Engineer: The target is a DUF4160 domain-containing protein from Methylobacteriaceae: MGYARLPTVLRLGSLRVVIYPADHRPAHVHMIGDGNEAVFILGCPDGPIVLRENRGFAFATVRAIARDLAGHRAHLCESWRHIHG

The starting nanobody, numbered sequentially along its chain: QVQLQESGGGLVQAGGSLRLSCAASGRTSSLSAMGWFRQAPGTEREFVAAIEFRINVIYYADSVKGRFTISIDKAKNTVYLQMNSLKPEDTAVYYCAAEDITNTDDEYDYWGQGTQVTVSS

Folding the sequences together gives this model.
């Protein structure tokens, strides 16, 4: 695998918040870490953050992640726009 | 200090729809989240969907995404679960649950008595 730089836009402890350049709307982020992955729709600009997929995280962990993401919504929505227009 | 009353359960054919309601009463001003869990006989209770309405976050279990929609009417302190494209695997007792803003653990504080949903093939 050729290592293109992974598009980490934010770190939350041991977890990475990733926006892939090849992904399509609606705006979303991948939470990656500890061998697990979750996908959240961001709801930019005013809609709810919605858990779309959870592979391996405990529900309590997903809730903690979502609460942290909610605090960074503006930054994440701007990052999505920067990457995807 | 909070009472939860579910309604809307029943018998429906596969592919059909039902809408569950859960009305919260009592000291509801401190609630931060409401949601739905379900339990089939011989299984553990499983998460279905929830809203954290103070931070505008919605969660769905993978098994129901795209088929179920959770919503809230804040004026009525009532949360709804619209269940579409129902499958026999959705047969369970559905429980409403609510979380107080002061909750520090990963379990909901208040629970309803449940409403039966039965999906026939």
């Amino acid at each position: 695998m050729g290592y293109a730089r992974l598009p980490t836009v934010l770190r939350l402890g041991s977890l990475r918040v990733v926006i892939y350049p090849a992904d399509h709307r609606p705006a979303h982020v991948h939470m990656i870490g500890d061998g697990n992955e979750a996908v959240f729709i961001l709801g930019c600009p005013d809609g709810p953050i919605v858990l779309r997929e959870n592979r391996g995280f405990a529900f309590a962990t997903v809730r903690a992640i979502a609460r942290d993401l909610a605090g960074h919504r503006a930054h994440l929505c701007e990052s999505w726009r920067h990457i995807h227009g | 200090q909070v009472q939860l009353q579910e309604s809307g359960g029943g018998l429906v054919q596969a592919g059909g729809s039902l809408r569950l309601s859960c009305a919260a009463s009592g000291r509801t001003s401190s609630l931060s989240a409401m949601g739905w869990f379900r339990q089939a006989p011989g299984t553990e209770r499983e998460f279905v969907a929830a809203i954290e309405f103070r931070i505008n976050v919605i969660y769905y279990a993978d098994s129901v995404k795209g088929r179920f929609t959770i919503s809230i009417d804040k004026a009525k302190n009532t949360v709804y679960l619209q269940m579409n494209s129902l499958k026999p695997e959705d047969t369970a007792v559905y429980y409403c649950a609510a979380e107080d803003i002061t909750n520090t653990d990963d379990e909901y504080d208040y629970w309803g008595q449940g409403t039966q949903v039965t999906v026939s093939s």

All structures and binding effects here are computed, not measured.

The first design puts tryptophan in place of the binder's Ile58, a CDR2 residue that touches target Pro48 and forms backbone hydrogen bonds with Ile49 and Leu51. Is binding weaker or stronger?

Analyst: Roughly equal, by prediction. The ring keeps those contacts and reaches target Val50, while binder Val57, Asp62 and Lys65 gain contacts too. That brings no clear benefit, so the starting design remains the current lead.

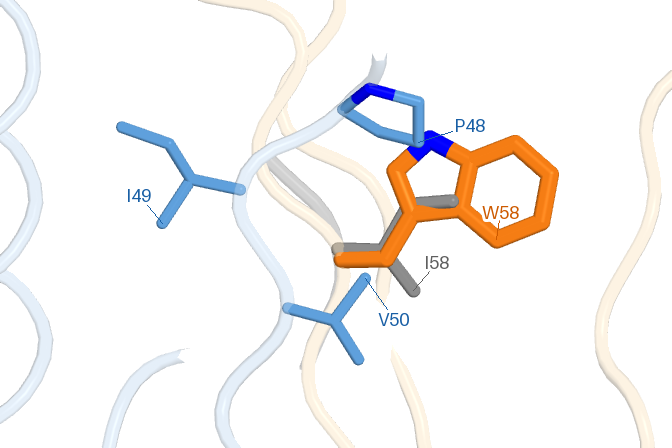
Tryptophan in place of Ile58 near target Pro48, Ile49 and Val50, with the old side chain gray, the new one orange and target residues blue. Here and below, any dashes link polar atoms that lie close in one sampled model; only those that persist from model to model count as bonds in the text.

Engineer: Ile55 in CDR2 rests against target Arg67 and Ala70. With leucine in its place, would binding strengthen?

Analyst: No, it is predicted to weaken. Leucine touches the same helix residues, so the contacts don't explain the loss.

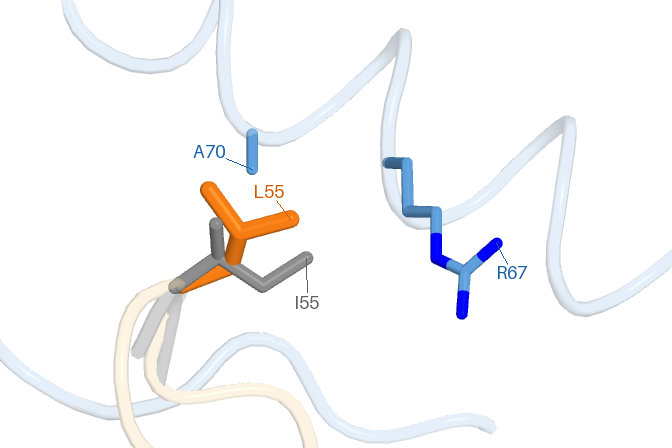
Leucine in place of Ile55, beside target Arg67 and Ala70.

Engineer: Asn56 in CDR2 touches target Pro48 and bonds backbone to backbone with Ile49. Is phenylalanine in its place bad news?

Analyst: Neither good nor bad, in the prediction. The ring adds target Gly47, and the hydrogen bond survives, as it needs no particular side chain.

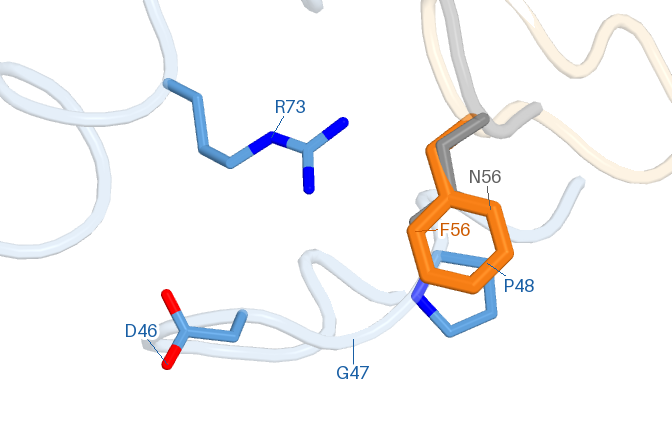
Phenylalanine in place of Asn56, near target Asp46, Gly47, Pro48 and Arg73.

Engineer: How would you classify threonine in place of Ile55, by target Arg67 and Ala70, with alanine in place of Tyr108, a CDR3 residue with no steady target contact?

Analyst: Predicted binding is greatly decreased, with no reliable docking arrangement. Both mutations remove nonpolar surface, and either could be responsible.

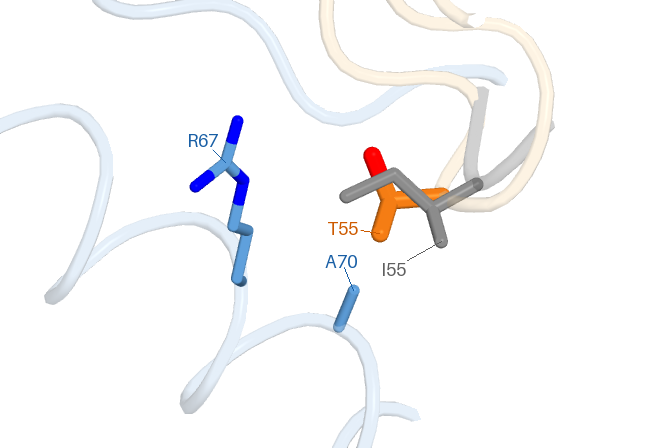
Threonine in place of Ile55, beside target Arg67 and Ala70.

Engineer: Glu99 in CDR3 forms salt bridges with target Arg63 and Arg67. With aspartate in its place, is binding tighter or looser?

Analyst: It is expected to be about the same. The shorter acid pairs only with Arg63, which apparently suffices here.

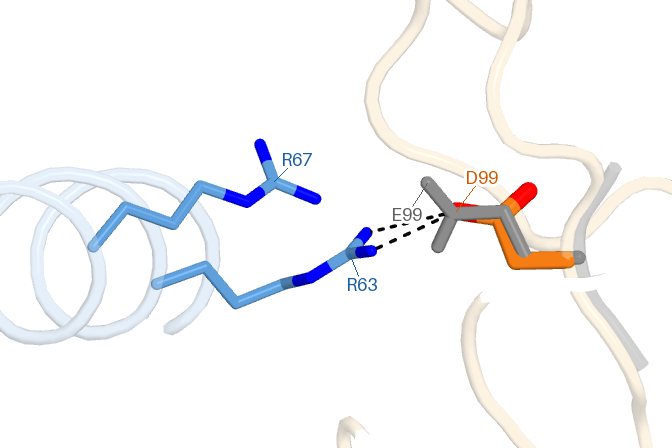
Aspartate in place of Glu99, with target Arg63 and Arg67.

Engineer: In CDR2, Glu52 pairs with those same arginines, and Val57 grazes target Ile49, Ala66 and Ala70. Is binding weaker or stronger with serine in place of each?

Analyst: Predicted to be far weaker, and the binder's placement becomes uncertain. Losing a charge and a nonpolar group together may be too much.

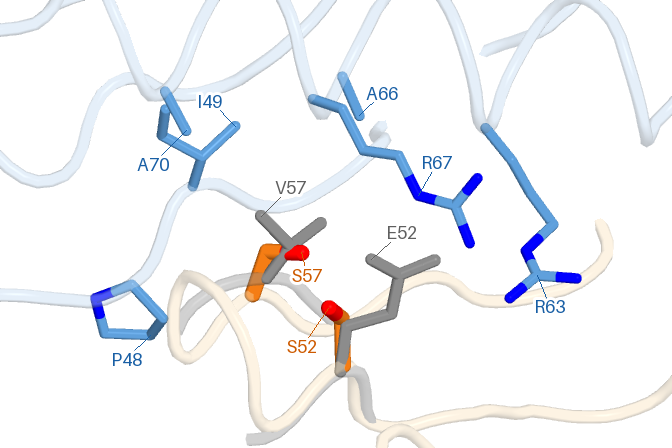
Serines in place of Glu52 and Val57, laid onto the earlier pose near target Ile49, Arg63, Ala66 and Arg67.

Engineer: If the binder carried valine in place of Ile58, along target Pro48, Ile49 and Leu51, would binding strengthen?

Analyst: No, the prediction is weaker. Those contacts persist, and binder Asn56 gains a hydrogen bond to target Arg73. The smaller side chain may simply bury less surface.

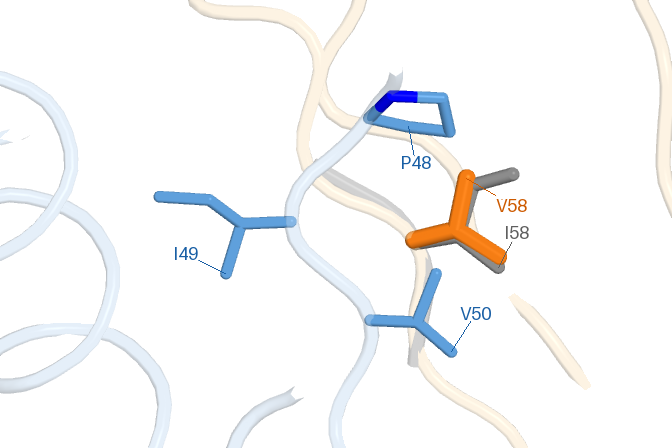
Valine in place of Ile58, by target Pro48, Ile49 and Val50.

Engineer: Take glycine in place of Ile55, which touches target Arg67 and Ala70, and serine in place of Glu99, partner to both arginines. Bad news?

Analyst: Yes, very bad for predicted binding, with no dependable pose. Packing and charge pairing around Arg67 presumably both suffer, though their shares can't be separated.

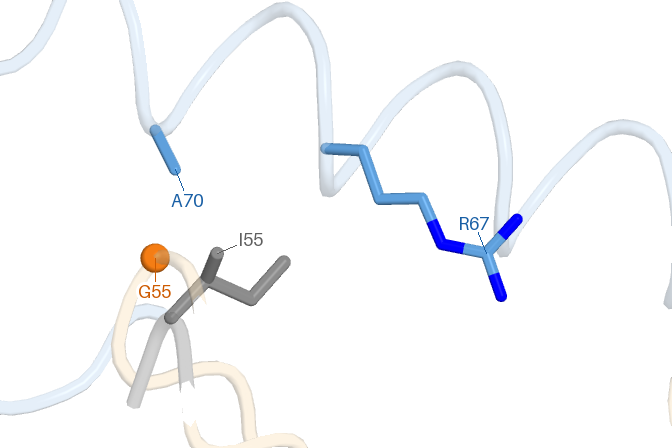
Glycine in place of Ile55, beside target Arg67 and Ala70.

Engineer: Classify aspartate in place of both Ile58, next to target Pro48, and Tyr108, which lacks a steady contact.

Analyst: Computed binding is sharply decreased, and the complex is unresolved. A charge against the target's nonpolar strand could be costly, but the other mutation may matter too.

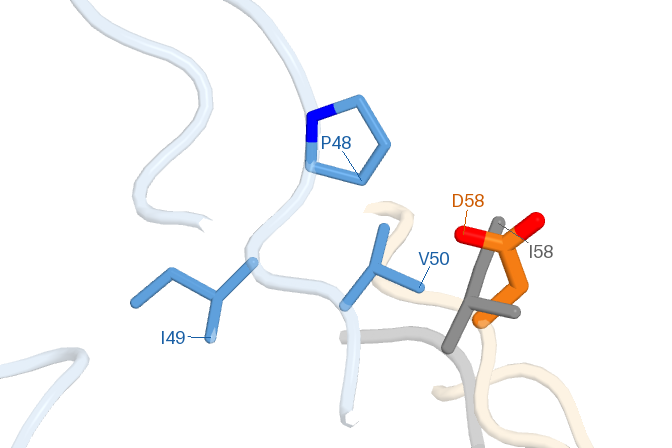
Aspartate in place of Ile58, laid onto the earlier pose by target Pro48, Ile49 and Val50.

Engineer: With isoleucine in place of Val57, which only brushes target Ile49, Ala66 and Ala70, is binding tighter or looser?

Analyst: Tighter, by prediction, making this the current lead. Ile57 packs against target Ile49, Ala66 and Arg67, its extra carbon probably filling space between strand and helix. Binder Asp62 gains a hydrogen bond to target Asn54, while binder Ile55 and Tyr59 lose touch with target Ala70 and Val62, respectively.

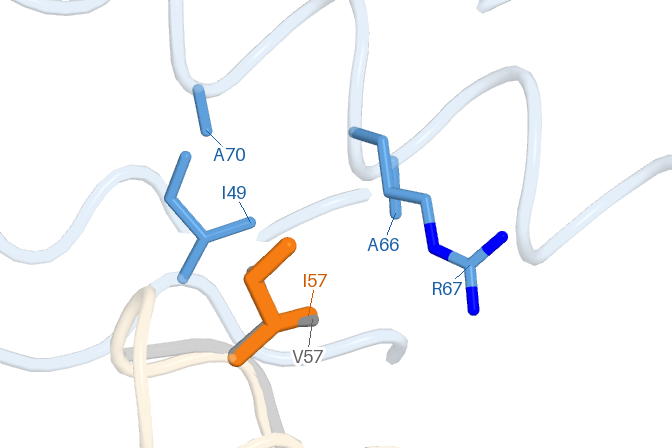
Isoleucine in place of Val57, among target Ile49, Ala66, Arg67 and Ala70.

Engineer: In this lead, Ile55 touches target Arg67, and Ile58 covers Pro48 and Val50. Weaker or stronger with threonine in place of Ile55 and tyrosine in place of Ile58?

Analyst: Much weaker, the prediction says. Tyr58 preserves the strand contacts, but Thr55 hardly reaches Arg67, and binder Glu99 loses its salt bridge there. That suggests trouble at the helix, without isolating either mutation.

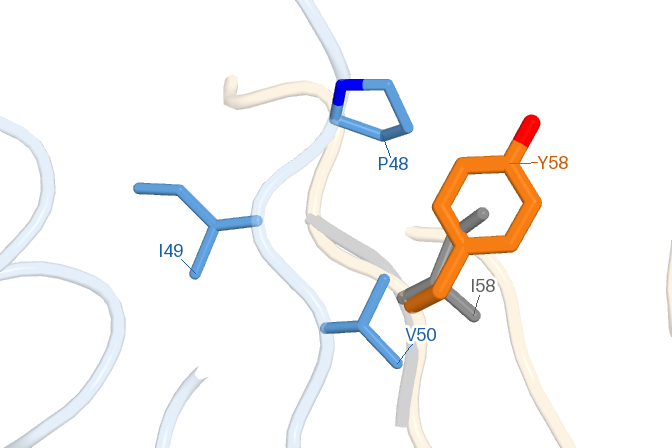
Tyrosine in place of Ile58, by target Pro48, Ile49 and Val50.

Engineer: Asn56 still meets target Pro48 and Ile49. If this lead carried phenylalanine in its place, would binding strengthen?

Analyst: No, here it is predicted to weaken. The ring again reaches target Gly47, but binder Asp62 loses its bond to target Asn54, perhaps through a small shift in position.

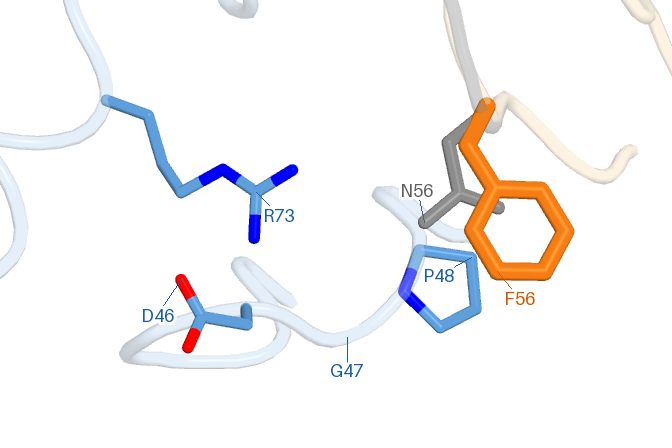
Phenylalanine in place of Asn56, near target Asp46, Gly47, Pro48 and Arg73.

Engineer: Glu52 now pairs with target Arg67, and Ile57 sits against Ile49, Ala66 and Arg67. Is aspartate in place of Glu52 with phenylalanine in place of Ile57 bad news?

Analyst: Yes, predicted binding falls steeply, leaving no trustworthy pose. The ring may overfill the space that suits isoleucine, though it isn't tested alone.

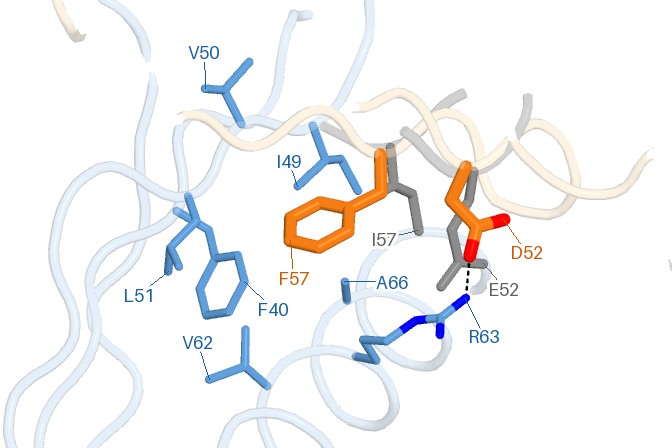
Phenylalanine in place of Ile57 and aspartate in place of Glu52, near target Ile49, Leu51, Arg63 and Ala66.

Engineer: Classify glutamine in place of Glu52 with glutamate in place of Ile55. Both original residues contact target Arg67.

Analyst: Greatly decreased in the prediction, with no settled placement. Moving the charge apparently can't replace the original salt bridge and nonpolar packing.

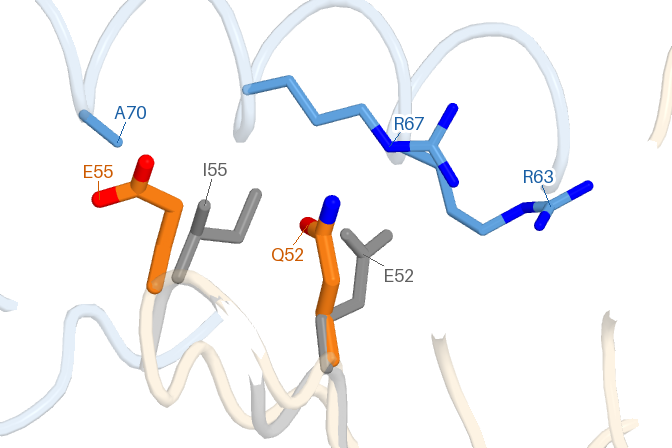
Glutamine in place of Glu52 and glutamate in place of Ile55, laid onto the earlier pose by target Arg63, Arg67 and Ala70.

Engineer: Does tryptophan in place of Ile58, over target Pro48 and Val50, make the current lead bind more tightly or more loosely?

Analyst: More tightly, as modelled, so it joins Ile57 in the current lead. The strand contacts persist, and binder framework residue Phe37 now meets target Phe59. Since this mutation is neutral in the starting design, its benefit seems to depend on neighboring Ile57.

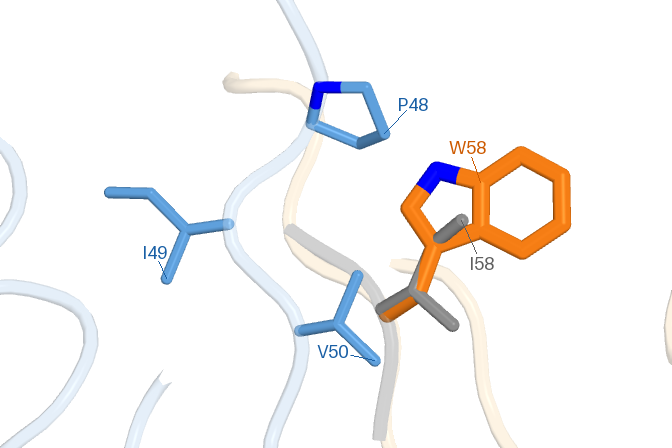
Tryptophan in place of Ile58, by target Pro48, Ile49 and Val50.

Engineer: Binder Tyr59 in CDR2 contacts target Leu51, Phe59, Arg63 and Ala66, and binder Tyr108 now touches target Phe59 and Arg63. Weaker or stronger with leucine in place of Tyr59 and serine in place of Tyr108?

Analyst: Far weaker, by prediction. Leu59 misses target Ala66, and Ser108 makes no steady contact. Binder Ile55 regains target Arg67, but binder Phe37, Ile57 and Glu99 each lose a contact. One or both rings probably help seat the binder.

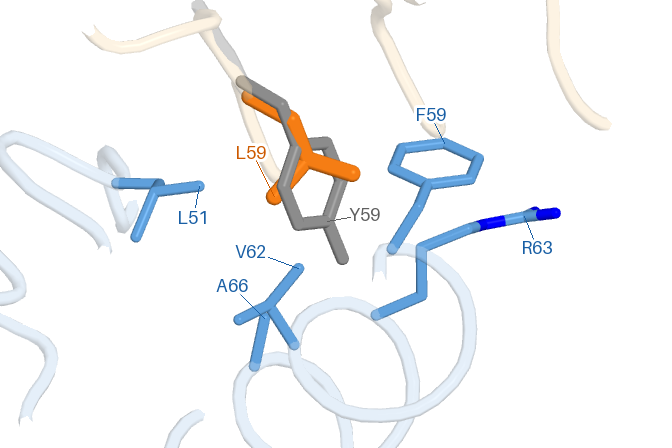
Leucine in place of Tyr59, among target Leu51, Phe59, Val62, Arg63 and Ala66.

Engineer: With Trp58 present, would phenylalanine in place of Asn56, by target Pro48 and Ile49, strengthen binding?

Analyst: No, it is expected to weaken. The contacts are unchanged and offer no explanation.

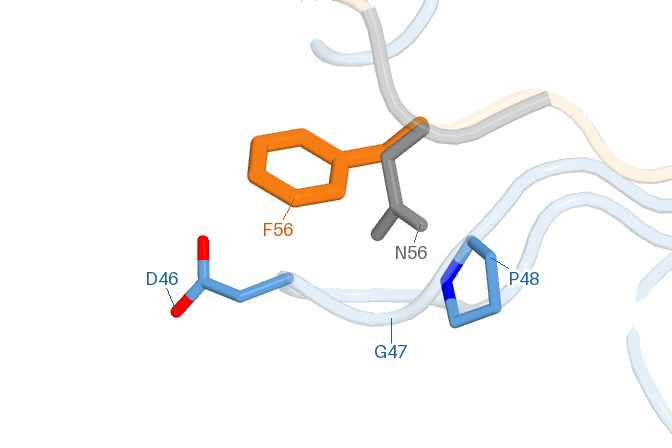
Phenylalanine in place of Asn56, near target Asp46, Gly47 and Pro48.

Engineer: Consider aspartate in place of Glu52, which pairs with target Arg67, and phenylalanine in place of Asp106, a CDR3 residue touching target Ala60. Bad news?

Analyst: No, good news for predicted binding, and both enter the current lead. Asp52 pairs with target Arg63 and Arg67. Phe106 lies across Ala60, Arg63, Ala64 and Arg67, with a backbone hydrogen bond to Arg63. Binder Ala50, Ile55 and Tyr59 also gain contacts. The ring plausibly suits the alanines and the arginines' nonpolar stems, but neither mutation can take sole credit.

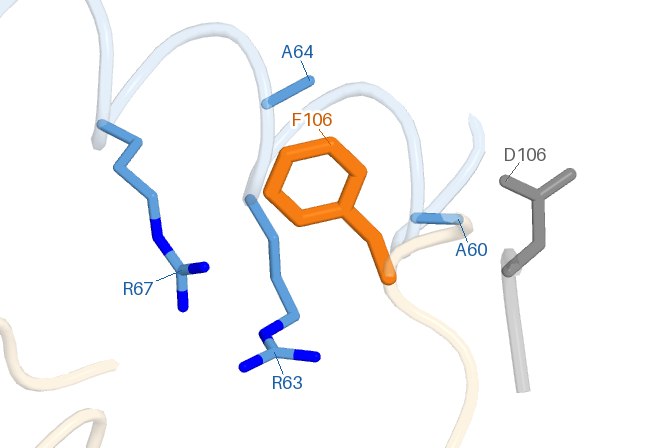
Phenylalanine in place of Asp106, against target Ala60, Arg63, Ala64 and Arg67.

Engineer: Classify glycine in place of Asn56, by target Pro48 and Ile49, with threonine in place of Tyr59, which spans target Leu51, Phe59, Val62, Arg63 and Ala66.

Analyst: Predicted binding is heavily decreased, with no credible pose. Threonine probably can't cover that surface, and glycine may loosen the loop.

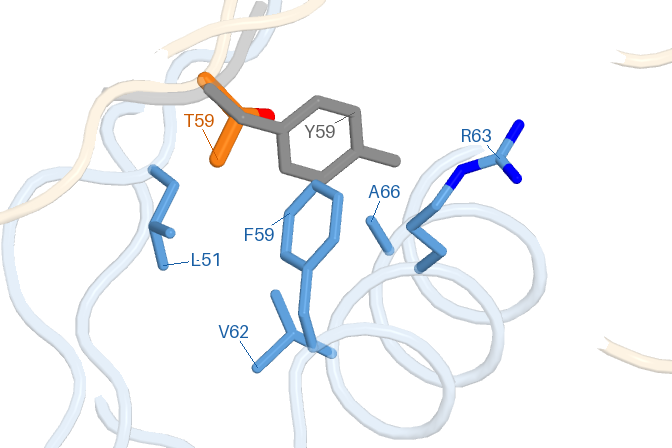
Threonine in place of Tyr59, laid onto the earlier pose among target Leu51, Phe59, Val62, Arg63 and Ala66.

Engineer: Which design is best overall?

Analyst: The one carrying Asp52, Ile57, Trp58 and Phe106, with a confidently modelled interface and far stronger predicted binding than the start: QVQLQESGGGLVQAGGSLRLSCAASGRTSSLSAMGWFRQAPGTEREFVAAIDFRINIWYYADSVKGRFTISIDKAKNTVYLQMNSLKPEDTAVYYCAAEDITNTDFEYDYWGQGTQVTVSS

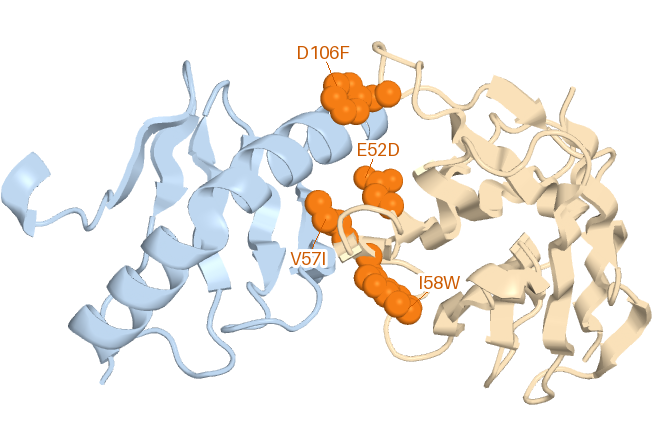
The final complex, with the target pale blue, the binder pale orange and side chains that differ from the start as orange spheres.

Engineer: What does this target want from a binder?

Analyst: The predictions favor a CDR2 that pairs through its backbone with target Ile49 and Leu51. Along it, they prefer isoleucine at binder position 57, between strand and helix, together with tryptophan at 58, over target Pro48 and Val50.

On the helix, they favor acids at binder positions 52 and 99 facing target Arg63 and Arg67, with Ile55 and Phe106 packing alongside. Binder Tyr59 spans strand and helix, and joins Phe37, Phe47, Ala50 and Tyr108 around target Phe59.

They argue against leucine at binder position 55, phenylalanine at 56 and valine at 58. Removing the acids, shrinking the tyrosines, enlarging Ile57 to a ring or making nonpolar contacts polar also looks risky, though that evidence comes only from paired mutations.